# Helices and loops in the recognition of a Roadblock/LAMTOR2 domain

A lone aromatic residue, a phenylalanine in a short loop, marked the binding site on the Roadblock/LAMTOR2 domain-containing protein from a Chloroflexota bacterium. An aspartate shared its loop, and the site also took in an alanine-rich helical surface flanked by arginines and glutamates.

Target sequence: MTTKLTELLRTFQASTPGVLGAGVISADGFAIASELPQSVEERRVAAMAAAMLALGEQTTTEFEHGRLKRVFIEGTDGYTIIMSVGTEAVLSVVARKDAKLGLVFLQMERTAQALREAMA

Starting minibinder, 65 residues: DERERYGEAIIRVLAERGDPDIAFAVAIVFRRARRRMSDDELRELAERWLSKLGVSLEEALELLR

Predicted starting complex, target first:
């Protein structure tokens, strides 16, 4: 059931150097599938990712930017990126600072499309 | 109204049951859900969140009294 989604996450990580973890999170704040580091609590990550989706959507609506594509958060020592998967889920990614962001974004777009197809 | 109280109830339970750090995220998630869900769907979502905390929706709403 979630085996396909987990396989897609693992393929993404294998093809994308610098990724520390990834998850498919429902807009309602629950993890659907995850390959997250042991150091993070899945429930907190899921709640935060869903909140970022909601705020991102509100922001793009407020400023007439169209539909939300991604939210990108840069810390001093790493990145968190979420990308919409349809209207009811997101792909959430945690990456090291040395990750090549162009490749991360490309592979996230490909993975998000595969996730949409698997979840349809 | 009643739809607004679901998020408040969950936030109250989170504060009491030891995970207040995500309370603001829950408020935001339920604001989105209220715009997109029917009354039945929103109730079911609230029940799902609260079941993870070991509390019924009825119990949680009583805490707001």
């Amino acid at each position: 059931m979630t085996t396909k989604l987990t396989e897609l996450l693992r393929t993404f990580q294998a093809s994308t150097p610098g990724v520390l973890g990834a998850g498919v999170i429902s807009a309602d704040g629950f993890a659907i599938a995850s390959e997250l580091p042991q150091s993070v609590e899945e429930r907190r990550v899921a709640a935060m990712a869903a909140a970022m989706l909601a705020l991102g959507e509100q922001t793009t609506t407020e400023f007439e930017h169209g539909r939300l594509k991604r939210v990108f958060i840069e810390g001093t020592d790493g990145y968190t990126i979420i990308m919409s998967v349809g209207t009811e889920a997101v792909l959430s990614v945690v990456a090291r600072k040395d990750a090549k962001l162009g490749l991360v974004f490309l592979q996230m777009e490909r993975t998000a499309q595969a996730l949409r197809e698997a979840m349809a | 109204d009643e739809r607004e109280r679901y998020g408040e109830a969950i936030i109250r339970v989170l504060a009491e049951r030891g995970d207040p750090d995500i309370a603001f995220a829950v408020a935001i998630v339920f604001r989105r859900a209220r715009r997109r869900m029917s009354d039945d769907e929103l109730r079911e979502l609230a029940e799902r969140w609260l079941s993870k905390l070991g509390v019924s929706l009825e119990e949680a709403l009583e805490l707001l009294r």

All structures and outcomes described here were computed, so each verdict reflects a prediction about the interface and not a measured affinity. Each design was made from the best design so far and compared with it, and mutations were carried forward only where stated.

## The target's Asp28–Phe30 loop

R48E reversed the charge of binder Arg48, which lay in helix 3 against target Phe30. Scored against the target, the variant showed a loss in predicted affinity. It could not be placed reliably, so its contacts were unknown. Arginine can offer an aromatic ring both a long chain and a positive charge, and the shorter, negative glutamate was probably a poor substitute.

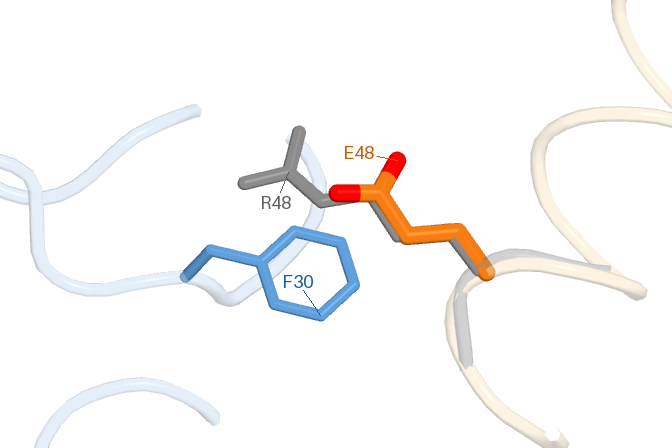
R48E beside target Phe30, with the old side chain in gray, the new one in orange and the target residue in blue. These views use one predicted model apiece and draw its polar contacts as dashes; only those that persist from model to model count as bonds in the text.

M37K replaced a methionine in a binder loop that only grazed target Asp28. Predicted affinity for the target improved, and the mutation was kept. The lysine formed a salt bridge with Asp28, apparently turning a marginal contact into a useful pairing of charges.

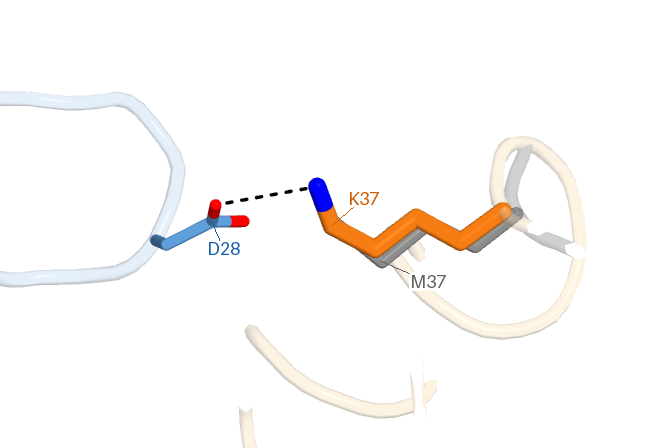
M37K beside target Asp28.

R48M and W49F changed neighbors in binder helix 3. Both original residues touched target Phe30, and Trp49 also lay against target Gly29 and hydrogen-bonded to the backbone of target Asp28. With this pair, modelled binding went down. The new side chains still met Phe30, but the hydrogen bond and Gly29 contact disappeared, as did the contact of binder Val29 with target Ala51. Phenylalanine lacks the ring NH of tryptophan, a plausible cause, although neither mutation was tested alone.

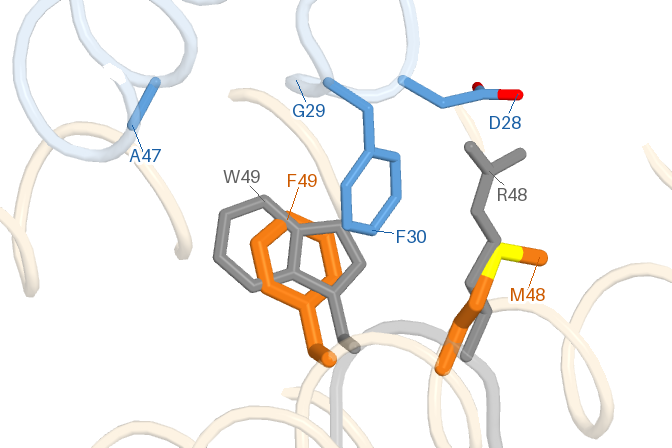
W49F and R48M with target Asp28, Gly29, Phe30 and Ala47.

## The helical surface and its borders

R32M and L53M were made together. Arg32, in binder helix 2, rested on target Ala54, formed salt bridges with target Glu57 and Glu88, and hydrogen-bonded to the backbone of target Thr87. Leu53, in binder helix 3, scarcely reached target Arg43. The variant showed a large loss in computed affinity, and no dependable bound arrangement emerged. Removing the positive charge beside the glutamates was a likely cause, but a contribution from L53M could not be excluded.

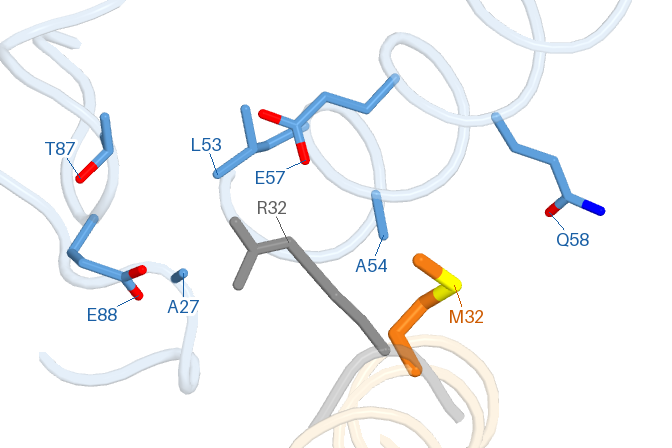
R32M among target residues including Ala54, Glu57, Thr87 and Glu88.

I22T put a smaller, polar residue into binder helix 2, where isoleucine had pressed against target Arg44 and Ala47. Affinity after this mutation was predicted to improve, and I22T joined M37K in the best design so far. Threonine only brushed those residues, while binder Trp49 and Leu53 gained contact with target Arg43. Less bulk here may have let helix 3 settle closer to the target.

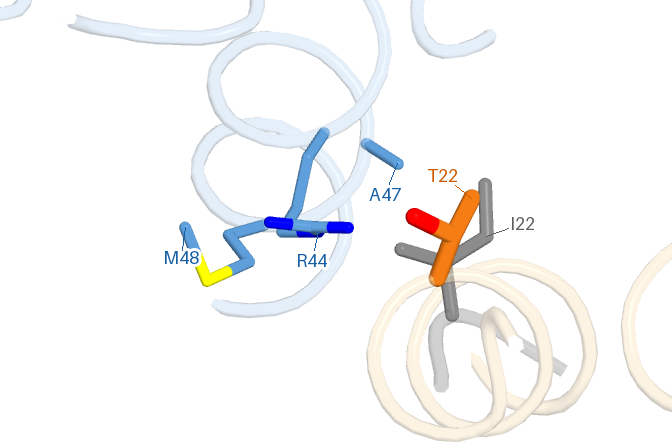
I22T with target Arg44, Ala47 and Met48.

K37F exchanged the binder's loop lysine, paired with target Asp28, for an aromatic ring. Predicted binding went down sharply. Phenylalanine lay against Asp28 without a salt bridge, and a hydrogen bond gained between binder Arg31 and target Gln58 did not compensate. Taken with the original methionine, this suggested that the aspartate favored an opposite charge over a hydrophobic neighbor at this position.

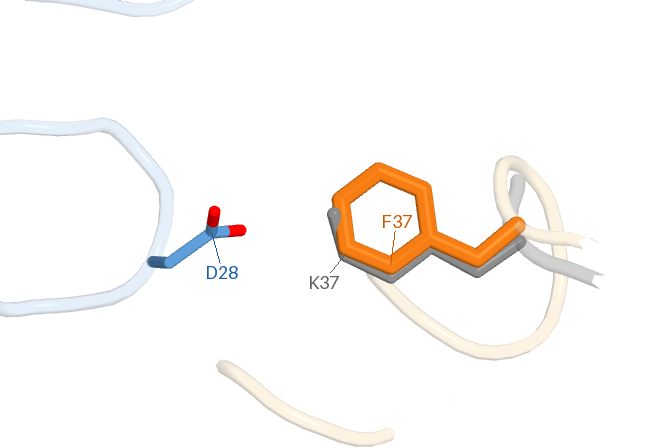
K37F beside target Asp28.

A25V and R36H altered binder helix 2, where Ala25 sat against target Ala47 and Arg36 formed salt bridges with target Glu57 and Glu88. The result was a large loss in predicted affinity. Valine still met Ala47, but histidine hardly reached the glutamates, and binder Trp49 and Leu53 parted from target Arg43. Added bulk may have propped the surfaces apart while the shorter, mostly neutral histidine gave up charge pairing. The effects could not be separated.

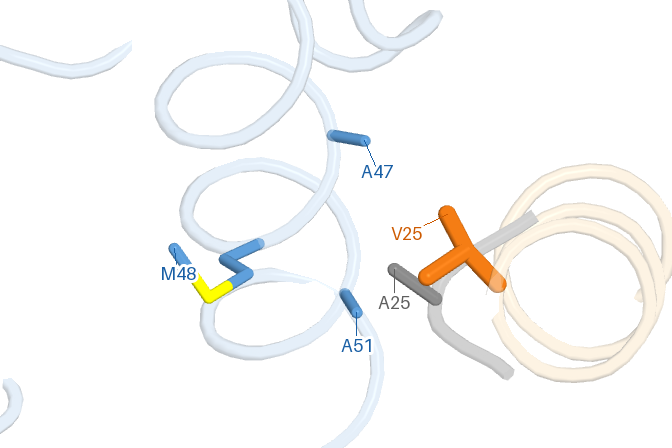
A25V with target Ala47, Met48 and Ala51.

V29Y enlarged a residue of binder helix 2 that nestled among target Asp28, Ala50 and Ala51. Computed affinity was greatly reduced. The binder's placement became uncertain, probably because a tyrosine ring could not fit where the surfaces approached so closely.

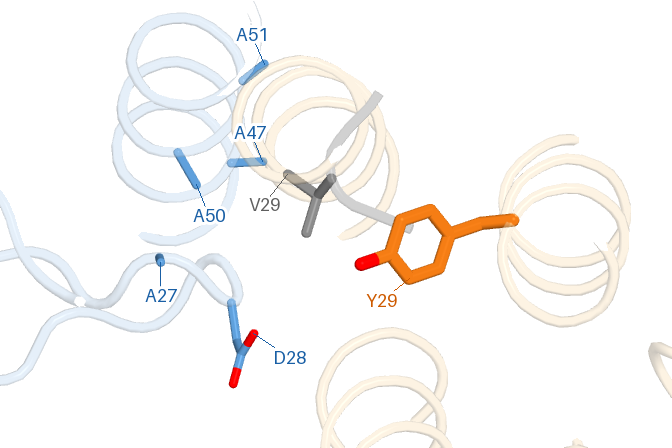
V29Y laid onto the earlier design's pose, with target Ala27, Asp28, Ala47, Ala50 and Ala51.

## Binder helix 3 against target Phe30 and Arg43

K52I introduced a branched hydrocarbon where binder Lys52 ran alongside target Phe30. Modelled binding went down. Isoleucine kept the Phe30 contact, and binder Ala25 gained one with target Met48, so the contacts did not explain the decline.

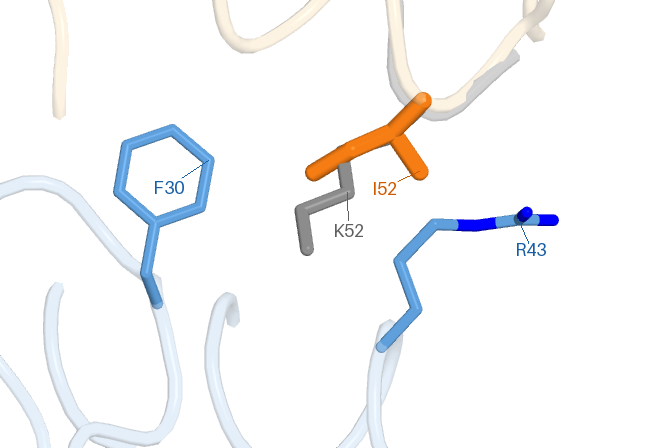
K52I with target Phe30 and Arg43.

R48Y placed an aromatic residue where binder Arg48 met target Phe30. Scored against the target, this variant showed a large predicted loss in affinity. Tyrosine touched Phe30 and binder Ala25 reached target Met48, but binder Lys52 left Phe30 and binder Arg36 lost its salt bridge with target Glu57. The rigid ring may have shifted the whole binder, with costs far from the mutation.

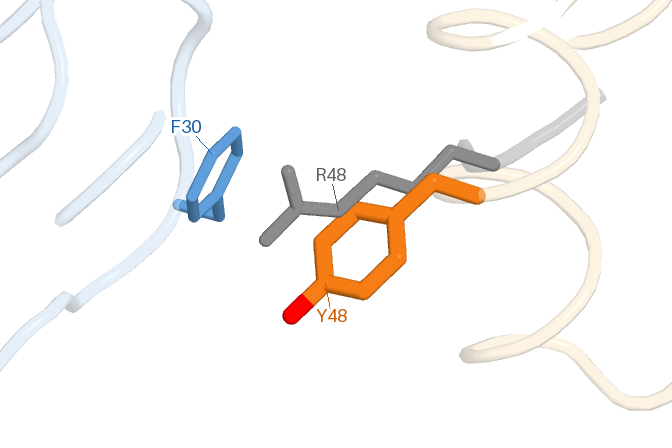
R48Y beside target Phe30.

L53V shortened binder Leu53, which leaned on target Arg43. Expected affinity for the target was reduced. Valine made only glancing contact with Arg43, although a backbone hydrogen bond appeared between binder Lys52 and that arginine. The longer reach of leucine seemed useful, and valine is also less suited to a helix.

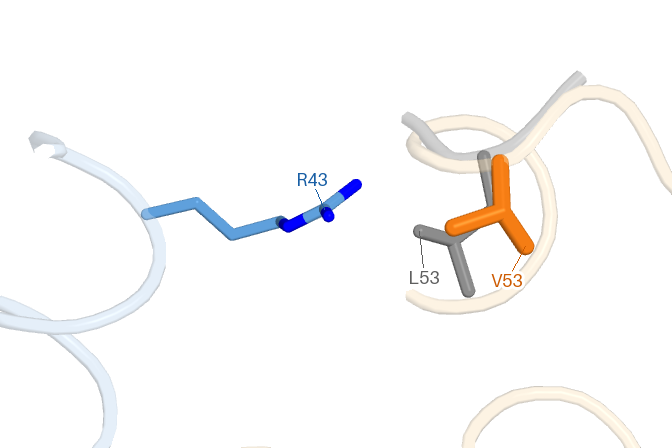
L53V beside target Arg43.

## The acidic and basic flanks of the site

R32K preserved the charge of binder Arg32, which engaged target Ala54, Glu57, Glu88 and the Thr87 backbone. Binding was predicted to go down. Lysine retained Ala54 and Glu57 but lost Glu88 and Thr87. Binder Arg36 also lost its salt bridge with Glu88, while binder Ala25 gained contact with target Met48. Charge alone appeared insufficient, since the broad guanidinium group of arginine can span partners that a lysine amine cannot.

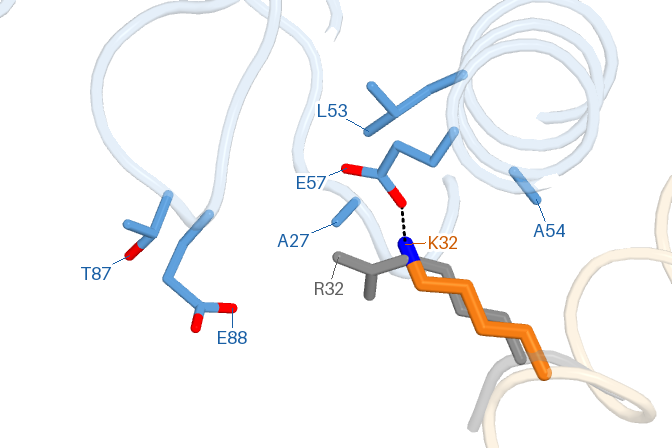
R32K among target residues including Ala54, Glu57, Thr87 and Glu88.

R32P put proline in place of the same arginine, opposite the target's glutamates. The variant showed a large loss in computed affinity, and its position on the target could not be established. Proline cannot form salt bridges and lacks the backbone NH that a helix uses, so it probably disturbed binder helix 2 as well.

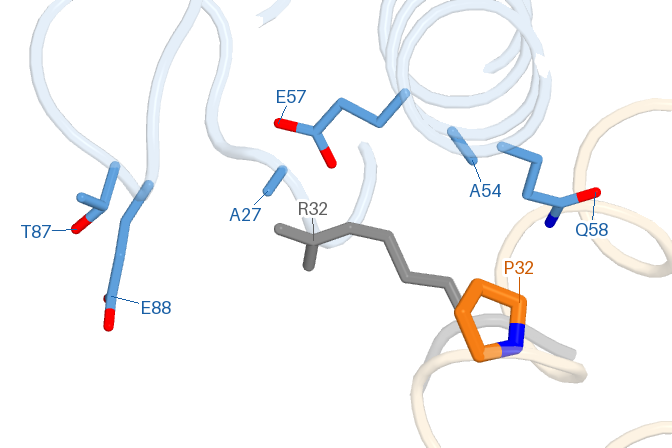
R32P with target residues including Ala54, Glu57, Gln58 and Glu88.

D19Q and K52W came together. Asp19, in a binder loop, formed a salt bridge with target Arg44 but lay near the similarly charged target Glu41, while binder Lys52 touched target Phe30. Predicted affinity after these mutations was much reduced. Glutamine found no lasting partner. Tryptophan contacted Phe30 and target Arg43, with a backbone hydrogen bond to the latter, but binder Trp49 and Leu53 lost their hold on Arg43. The missing salt bridge, crowding by the new ring, or both could have been responsible.

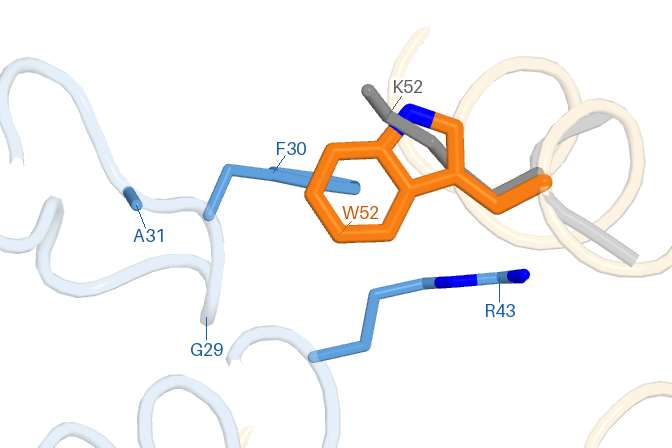
K52W with target Gly29, Phe30, Ala31 and Arg43.

R32A cut binder Arg32, the partner of target Ala54, Glu57, Thr87 and Glu88, back to a methyl group. Computed binding went down. Alanine kept only a faint contact with Ala54, binder Arg36 lost its salt bridge with Glu57, and binder Ala25 gained contact with target Met48. The lost polar network was the likely cost, and alanine's ease in a helix may explain why it fared less badly than proline.

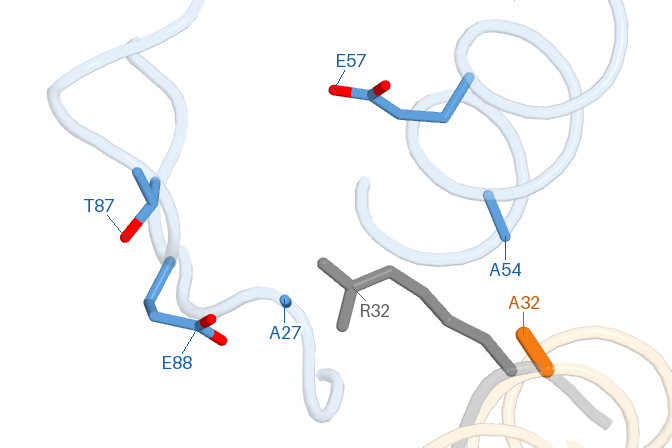
R32A with target Ala27, Ala54, Glu57, Thr87 and Glu88.

K52Q removed the charge from binder Lys52, beside target Phe30. The variant showed essentially no change in predicted affinity, and lysine was retained. Glutamine maintained the Phe30 contact. Set beside the isoleucine result, this suggested that a slender, flexible side chain mattered more here than a positive charge.

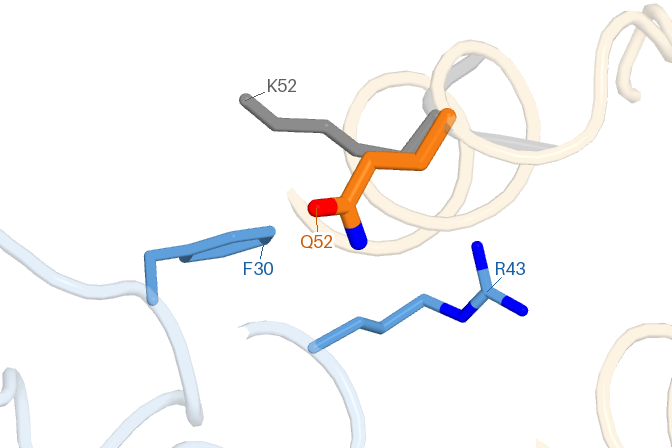
K52Q with target Phe30 and Arg43.

## Across the target's alanines

R32F set an aromatic ring where binder Arg32 crossed target Ala54 to reach Glu57, Thr87 and Glu88. Modelled affinity was greatly reduced. Phenylalanine kept only Ala54, and binder Arg36 lost its salt bridge with Glu88. Contacts gained by binder Thr22 with target Arg44, and by binder Ala25 with target Met48, did not make up the difference. A bulky nonpolar group beside the carboxylates seemed more costly than the gap left by alanine.

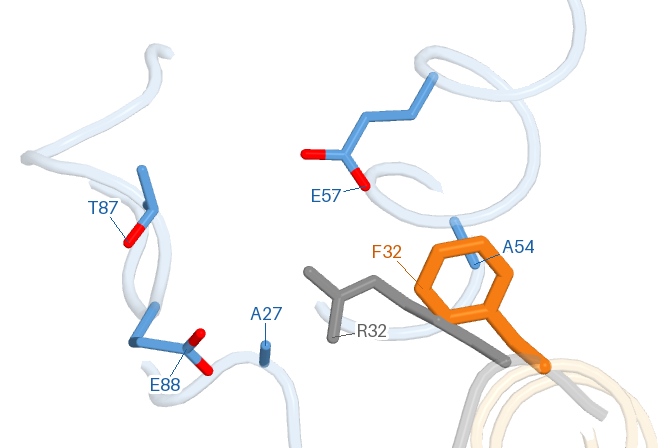
R32F with target Ala27, Ala54, Glu57, Thr87 and Glu88.

V29I and L45M changed binder helices 2 and 3. Val29 had touched target Asp28, Ala50 and Ala51, and Leu45 had touched target Asp28 and Phe30. Predicted binding went up, and both mutations were kept. Isoleucine preserved the contacts of valine and added target Ala47, whereas methionine kept Asp28 but lost Phe30. One extra carbon may have filled a space too small for tyrosine, although neither mutation could be credited alone.

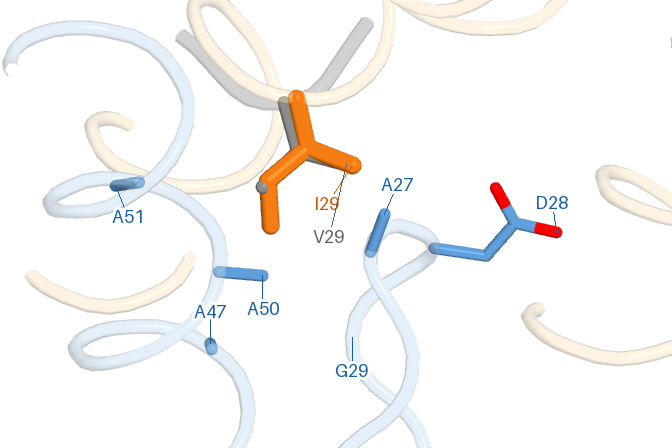
V29I among target residues including Asp28, Ala47, Ala50 and Ala51.

## The interface as a whole

The best design overall carried I22T, V29I, M37K and L45M. It was predicted to be far better than the starting design, and its interface was modelled with confidence.

Final sequence: DERERYGEAIIRVLAERGDPDTAFAVAIIFRRARRRKSDDELREMAERWLSKLGVSLEEALELLR

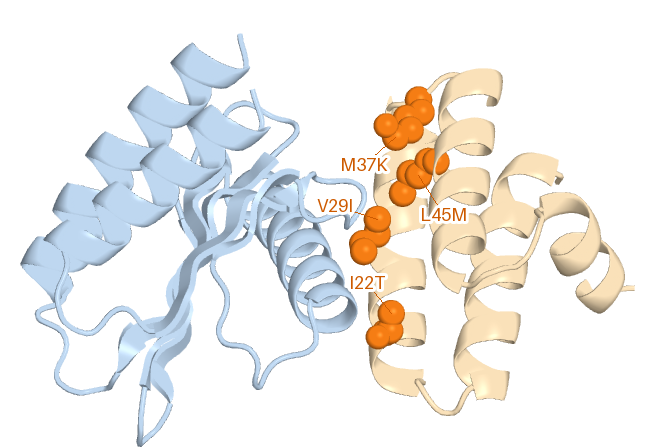
The final complex, with the target in pale blue, the binder in pale orange and the side chains that differ from the start as orange spheres.

At the target's charged residues, the predictions favored complementary partners. The clearest was binder Arg32, facing target Glu57, Thr87 and Glu88. Lysine and alanine fell short there, and phenylalanine and proline fell far short. Binder Lys37 suited target Asp28 better than either hydrophobic residue tried. Binder Arg36 and Asp19 also formed salt bridges, with target Glu88 and with target Arg43 and Arg44 respectively, but were never changed alone.

Over the target's alanines, the predictions favored modest side chains on binder helix 2: threonine at 22, isoleucine at 29 (tested only with Met45) and probably alanine at 25. Around target Phe30 and Arg43, they favored a binder with arginine at 48, a flexible lysine or glutamine at 52, leucine at 53 and probably tryptophan at 49, with its hydrogen bond to the target backbone. They argued against a negative charge at 48, beta-branched residues at 52 and 53, and aromatic rings at 29, 32, 37 and 48.